Designing a nanobody against FabG

A site that mixes hydrocarbon side chains with hydroxyls, charges and exposed backbone poses a chemical problem: covering nonpolar surface is favourable, but a buried polar group needs a partner to replace the water it loses. The site here belongs to the 3-oxoacyl-ACP reductase FabG.

Target sequence: MRFHGKGVIVTGGSRGIGRAIAHALAMEGARVAILARNAESGNDAAAQIETGGGEAFFLQADVSAEDQVQRATGEALRRLGRVDILVNNAGIHSGAPFDQETRSDWQSLFEVNVLGTVFPSQAVVPHMVEQGGGRIVHIASKAAVVGERGHVAYSASKGAVLSLTRAMAVDLAPHGITVNAVCPGPVVTDMLLEAIPDDAGQRKLARQAPLGRLGQPEDVAAAVLYLASDGAGWCTGQTIVVDGGLSILL

Starting nanobody: QVQLQESGGGLVQPGGSLRLSCAASGFTFSYYDMYWVRQAPEKGLEWVSTIDPDGTDIYYKDSVKGRFTVSRDNAKNTLYLQMNSLKPEDAAQYYCATIDSYDDGEAYRGQGTQVTVSS

None of these binders has been made or assayed, so structures and outcomes alike are computed. Numbering is sequential along each chain and follows no antibody scheme. Mutations always belong to the binder, and each variant is built on the running best, initially the starting nanobody.

Problem 1. Should I expect Y31R+D52K to leave binding intact, or change it?

Solution. The predicted change is for the worse. In the running best, binder Y31 in CDR1 rests against target R149 and G150, and binder D52 in CDR2 grazes target K204. The variant cannot be placed reliably. Both mutations put positive charge near a positive target residue, so repulsion is a plausible cause.

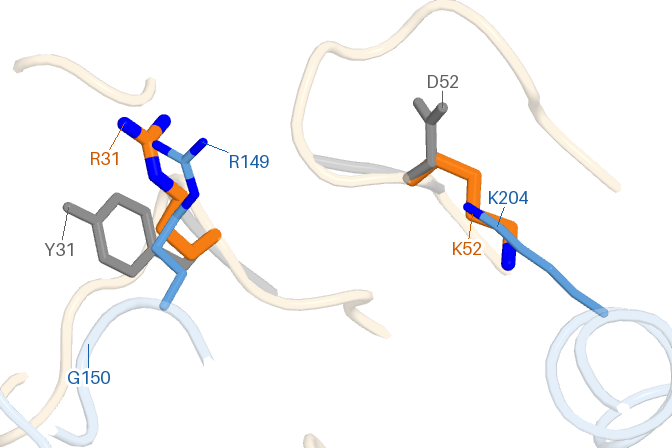
Y31R+D52K overlaid on the earlier pose, with old side chains gray, new ones orange, and target R149, G150 and K204 blue. Only one of the repeated predictions is pictured each time, with dashes for its possible hydrogen bonds; a bond that most other predictions lack is treated as absent in the text.

Problem 2. Predict the effect of D33E+D103T+E106D on complex formation.

Solution. It is predicted to be about unaffected, and the starting design stays. Binder residue 33 trades its salt bridge with target K204 for contact with G201. In CDR3, residue 103 loses a hydrogen bond to target S141 but escapes the like charge of E148 and meets H151 and Y154. Binder residue 106 leaves target M191 to hydrogen-bond with H93. The pose shifts, and gains may offset losses.

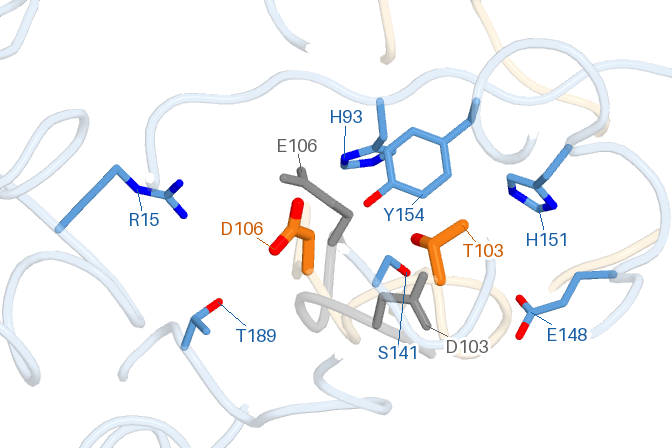
D103T and E106D with target H93, S141, E148, H151 and Y154.

Problem 3. Does Y102L+E106L leave the target bound more firmly than the running best does?

Solution. Yes, far more firmly by prediction, and both mutations carry forward. Binder Y102 lies against target L205, whereas L102 settles among target E148, H151 and Y154. Binder L106 keeps target M191 and adds H93, plausibly suiting those surfaces better than a carboxylate does. Binder D103 also gains a backbone-to-backbone hydrogen bond with target V187. Neither leucine can be credited alone.

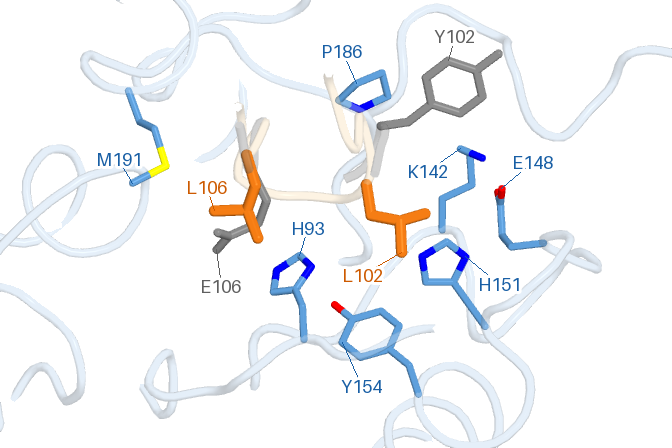
Y102L+E106L with target H93, E148, H151, Y154 and M191.

Problem 4. Is Y32L+A97L+D103W deleterious to binding?

Solution. Yes, it is predicted to be strongly deleterious and is dropped. Binder D103 hydrogen-bonds to target S141, Y154 and the V187 backbone. Tryptophan loses those bonds and leans on target Y154, G185 and P186, probably a poor exchange. Binder L32 also loses a faint contact with target H151, while binder L97 reaches target I196 as well as A195.

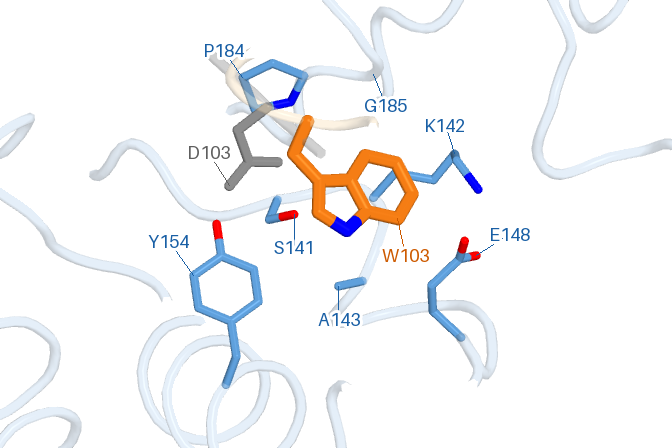
D103W with target S141, Y154 and G185.

Problem 5. Should I expect S101T+D103T+G105R to preserve binding, or change it?

Solution. Expect a large change for the worse, leaving the running best in place. No dependable pose emerges. Beforehand, binder S101 brushes target P186 and L205, and the backbone of binder G105 hydrogen-bonds to target T189. Arginine may fit poorly there, and threonine may fail to reproduce the bonds of binder D103.

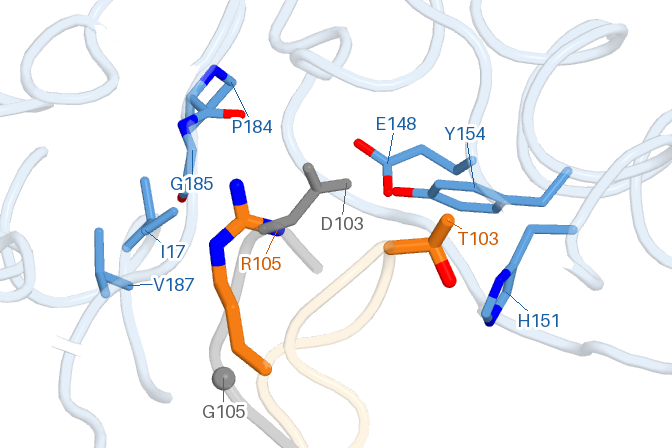
D103T and G105R overlaid on the earlier pose, with target I17, Y154 and V187.

Problem 6. Predict the outcome of Y35I+L102G+A107S for complex formation.

Solution. Complex formation is predicted to be strongly disfavoured, so nothing is kept. In the running best, binder Y35 touches target I196, binder L102 meets target E148, H151 and Y154, and binder A107 touches target M191. Shrinking two side chains and making the third polar may sacrifice nonpolar contact, but the variant's pose is too uncertain to tell.

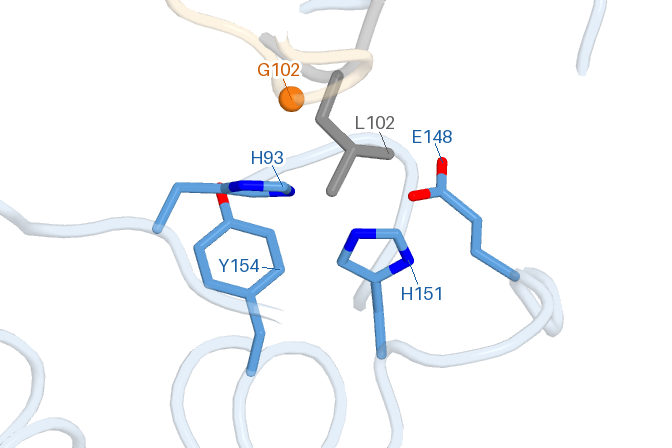
L102G with target H93, E148, H151 and Y154.

Problem 7. I'm curious whether Y59F+L102P+D103L holds the target more firmly than the running best does.

Solution. No, the modelled hold is far weaker, with no trustworthy pose, and the variant is discarded. Binder Y59, which lies against target K204, loses only a hydroxyl. Within CDR3, proline restricts the backbone at 102, and a leucine side chain at 103 cannot hydrogen-bond to target S141 or Y154. Either could unseat the loop.

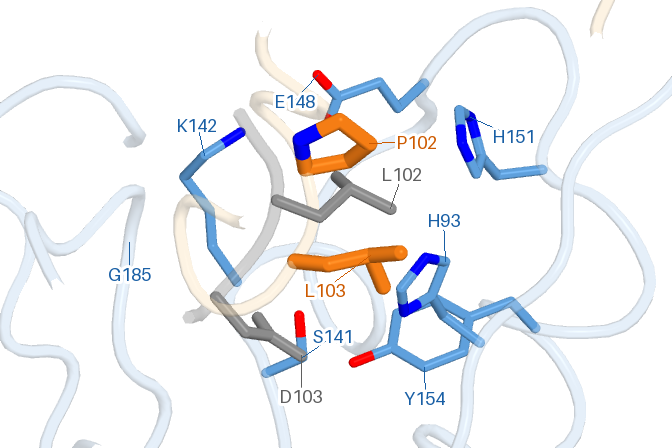
L102P and D103L with target S141, E148, H151 and Y154.

Problem 8. Is S101M+G105L deleterious to binding?

Solution. No, it is predicted to be advantageous and becomes the running best. Binder L105 keeps glycine's backbone bond to target T189, adds one to V187, and nestles against target P186, V187, L192 and L214. That nonpolar cluster plausibly suits leucine. Binder M101 turns serine's glancing touch on target P186 and L205 into fuller contact and reaches Q208.

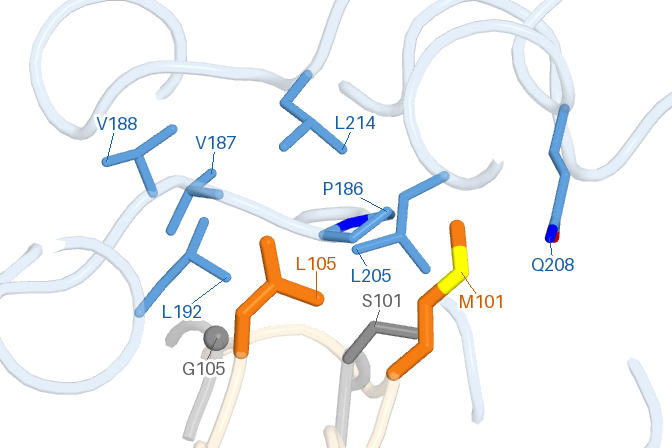
S101M+G105L with target P186, V187, L192, L205, Q208 and L214.

Problem 9. Should I expect M101S+L106K to leave binding intact, or change it?

Solution. Predicted binding stays essentially intact, and the running best stands. Binder S101 again only skims target P186 and L205. Binder K106 keeps leucine's contact with target H93 and adds M191, perhaps through its hydrocarbon stem. Unless the two effects cancel, methionine at 101 contributes little.

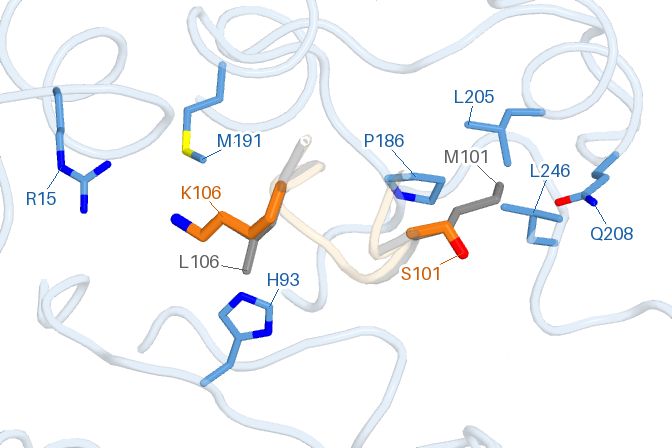
M101S+L106K with target H93, P186, M191 and L205.

Problem 10. Predict how T28L+Y59E+L102V affects complex formation.

Solution. It is predicted to be disfavoured, and the variant is dropped. Binder L28 extends from target P97 to A96 and G150, and binder V102 keeps leucine's partners. Binder E59 leaves target K204 for a salt bridge with R203, while binder D57 pairs with target K204. These gains may not repay the lost tyrosine contact and a lost backbone hydrogen bond between binder Y31 and target R149.

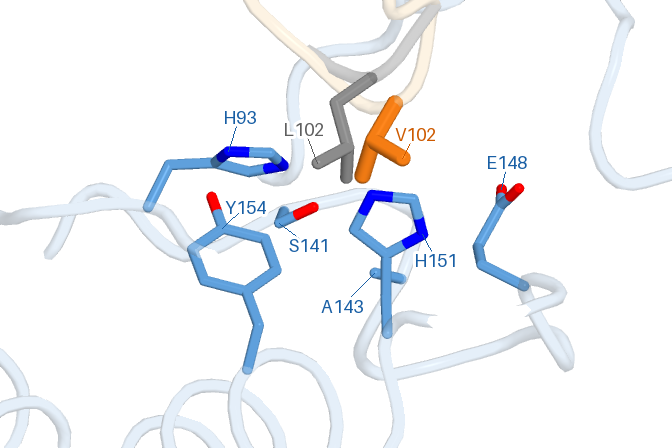
L102V with target H93, H151 and Y154.

Problem 11. Does D33Y+D103N leave the target bound more firmly than the running best does?

Solution. No, far less firmly by prediction, so neither mutation is kept. Binder D33 forms a salt bridge with target K204, and binder D103 now hydrogen-bonds to target H93, S141 and Y154. The variant has no reliable pose. Asparagine nearly preserves aspartate's shape, so charge may matter at 103, but losing the salt bridge could equally be responsible.

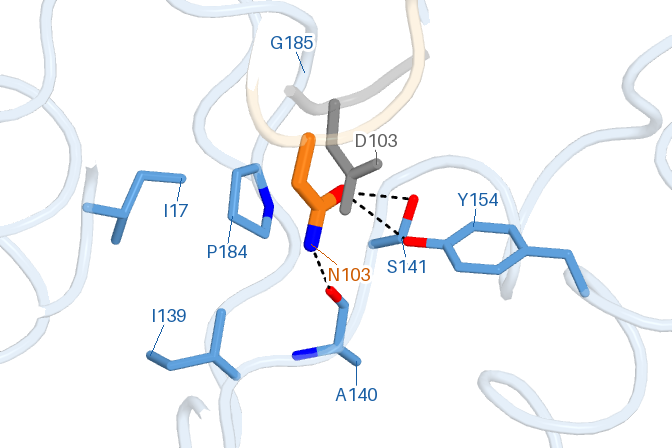
D103N with target S141, Y154 and P184.

Problem 12. Is A97E+L106K deleterious to binding?

Solution. Yes, it is computed to be deleterious and is set aside. Binder K106 again touches target H93 and M191. Binder A97 has no steady partner at this stage, whereas E97 meets target A195. Since L106K also appears in a neutral variant, suspicion falls on placing a carboxylate against nonpolar surface.

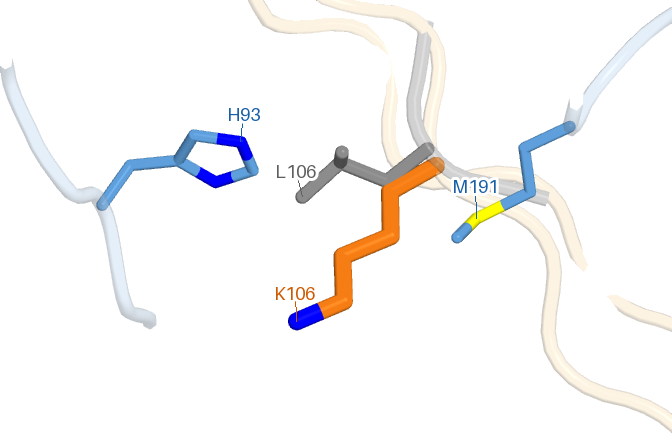
L106K with target H93 and M191.

Problem 13. Should I expect T56S+I58K+M101G to preserve binding, or change it?

Solution. The predicted change is for the better, and all three mutations carry forward. Binder positions 56 and 58 make no steady target contact before or after. Binder G101 gives up target P186, L205 and Q208 and merely grazes H93. Meanwhile, binder A97 gains target I196 and binder D104 moves from target H93 to I17. Glycine may let the loop settle, but the contacts do not clearly explain the gain.

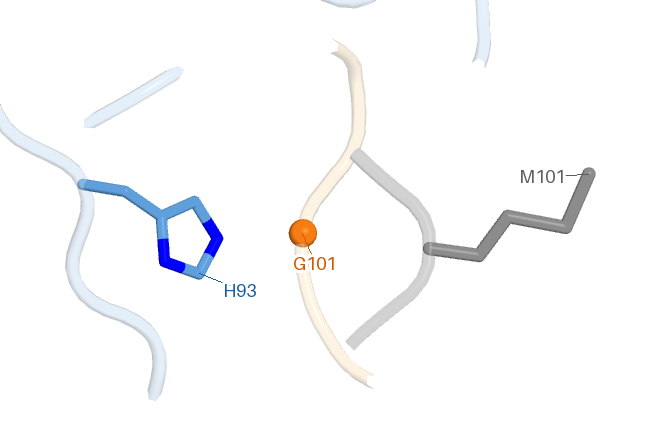
M101G beside target H93, with the earlier binder overlaid on the variant's pose.

Problem 14. Predict the effect of Y59D+I99L on complex formation.

Solution. It is predicted to be strongly disfavoured, and the running best stands. Binder D59 abandons target K204 for a salt bridge with R203, as glutamate does. Binder L99 keeps target L192, I196 and L205, yet binder A97, A107 and R109 lose target I196, L192 and A195, respectively. Altered branching may disturb these neighbours, though its effect cannot be separated from the loss of tyrosine.

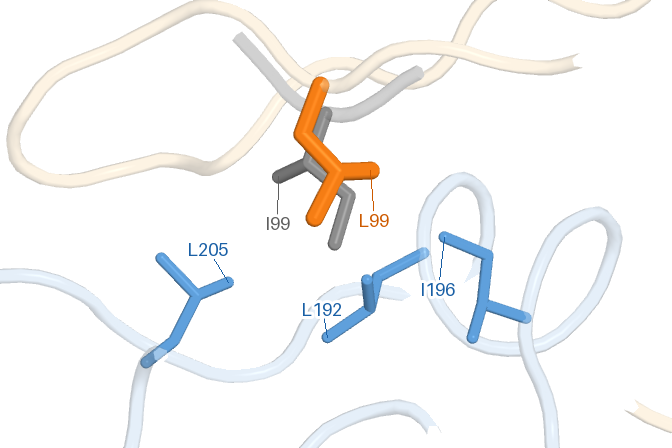
I99L with target L192, I196 and L205.

The overall best is the variant from Problem 13. It differs from the start by T56S+I58K+S101G+Y102L+G105L+E106L and is predicted to bind far better, with a confidently modelled interface.

Final sequence: QVQLQESGGGLVQPGGSLRLSCAASGFTFSYYDMYWVRQAPEKGLEWVSTIDPDGSDKYYKDSVKGRFTVSRDNAKNTLYLQMNSLKPEDAAQYYCATIDGLDDLLAYRGQGTQVTVSS

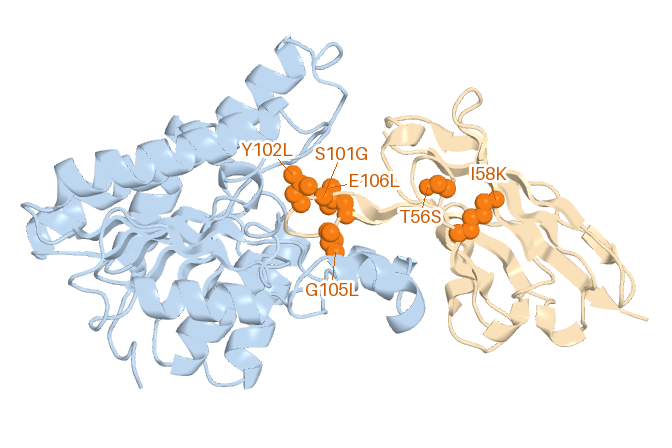
The final complex, with the target pale blue, the binder pale orange, and side chains that differ from the start as orange spheres.

The predictions favour a CDR3 that surrounds a polar anchor with nonpolar side chains. Binder D103 hydrogen-bonds to target S141, Y154 and V187. Around it, binder L102 meets target H151 and Y154, binder L105 covers target P186, V187 and L214, and binder I99 rests on target L192, I196 and L205. Binder position 106 appears to accept leucine or lysine, and 101 needs no bulk. Outside CDR3, the favoured designs keep binder D33 and Y59 against target K204, and binder Y35, L45 and W47 along the target stretch from A195 to G201.

The predictions generally disfavour replacing binder D103, and they argue against positive charges at 31 and 52, acids at 59 or 97, and glycine or proline at 102. Each caution is tentative, because it comes from mutations made in combination.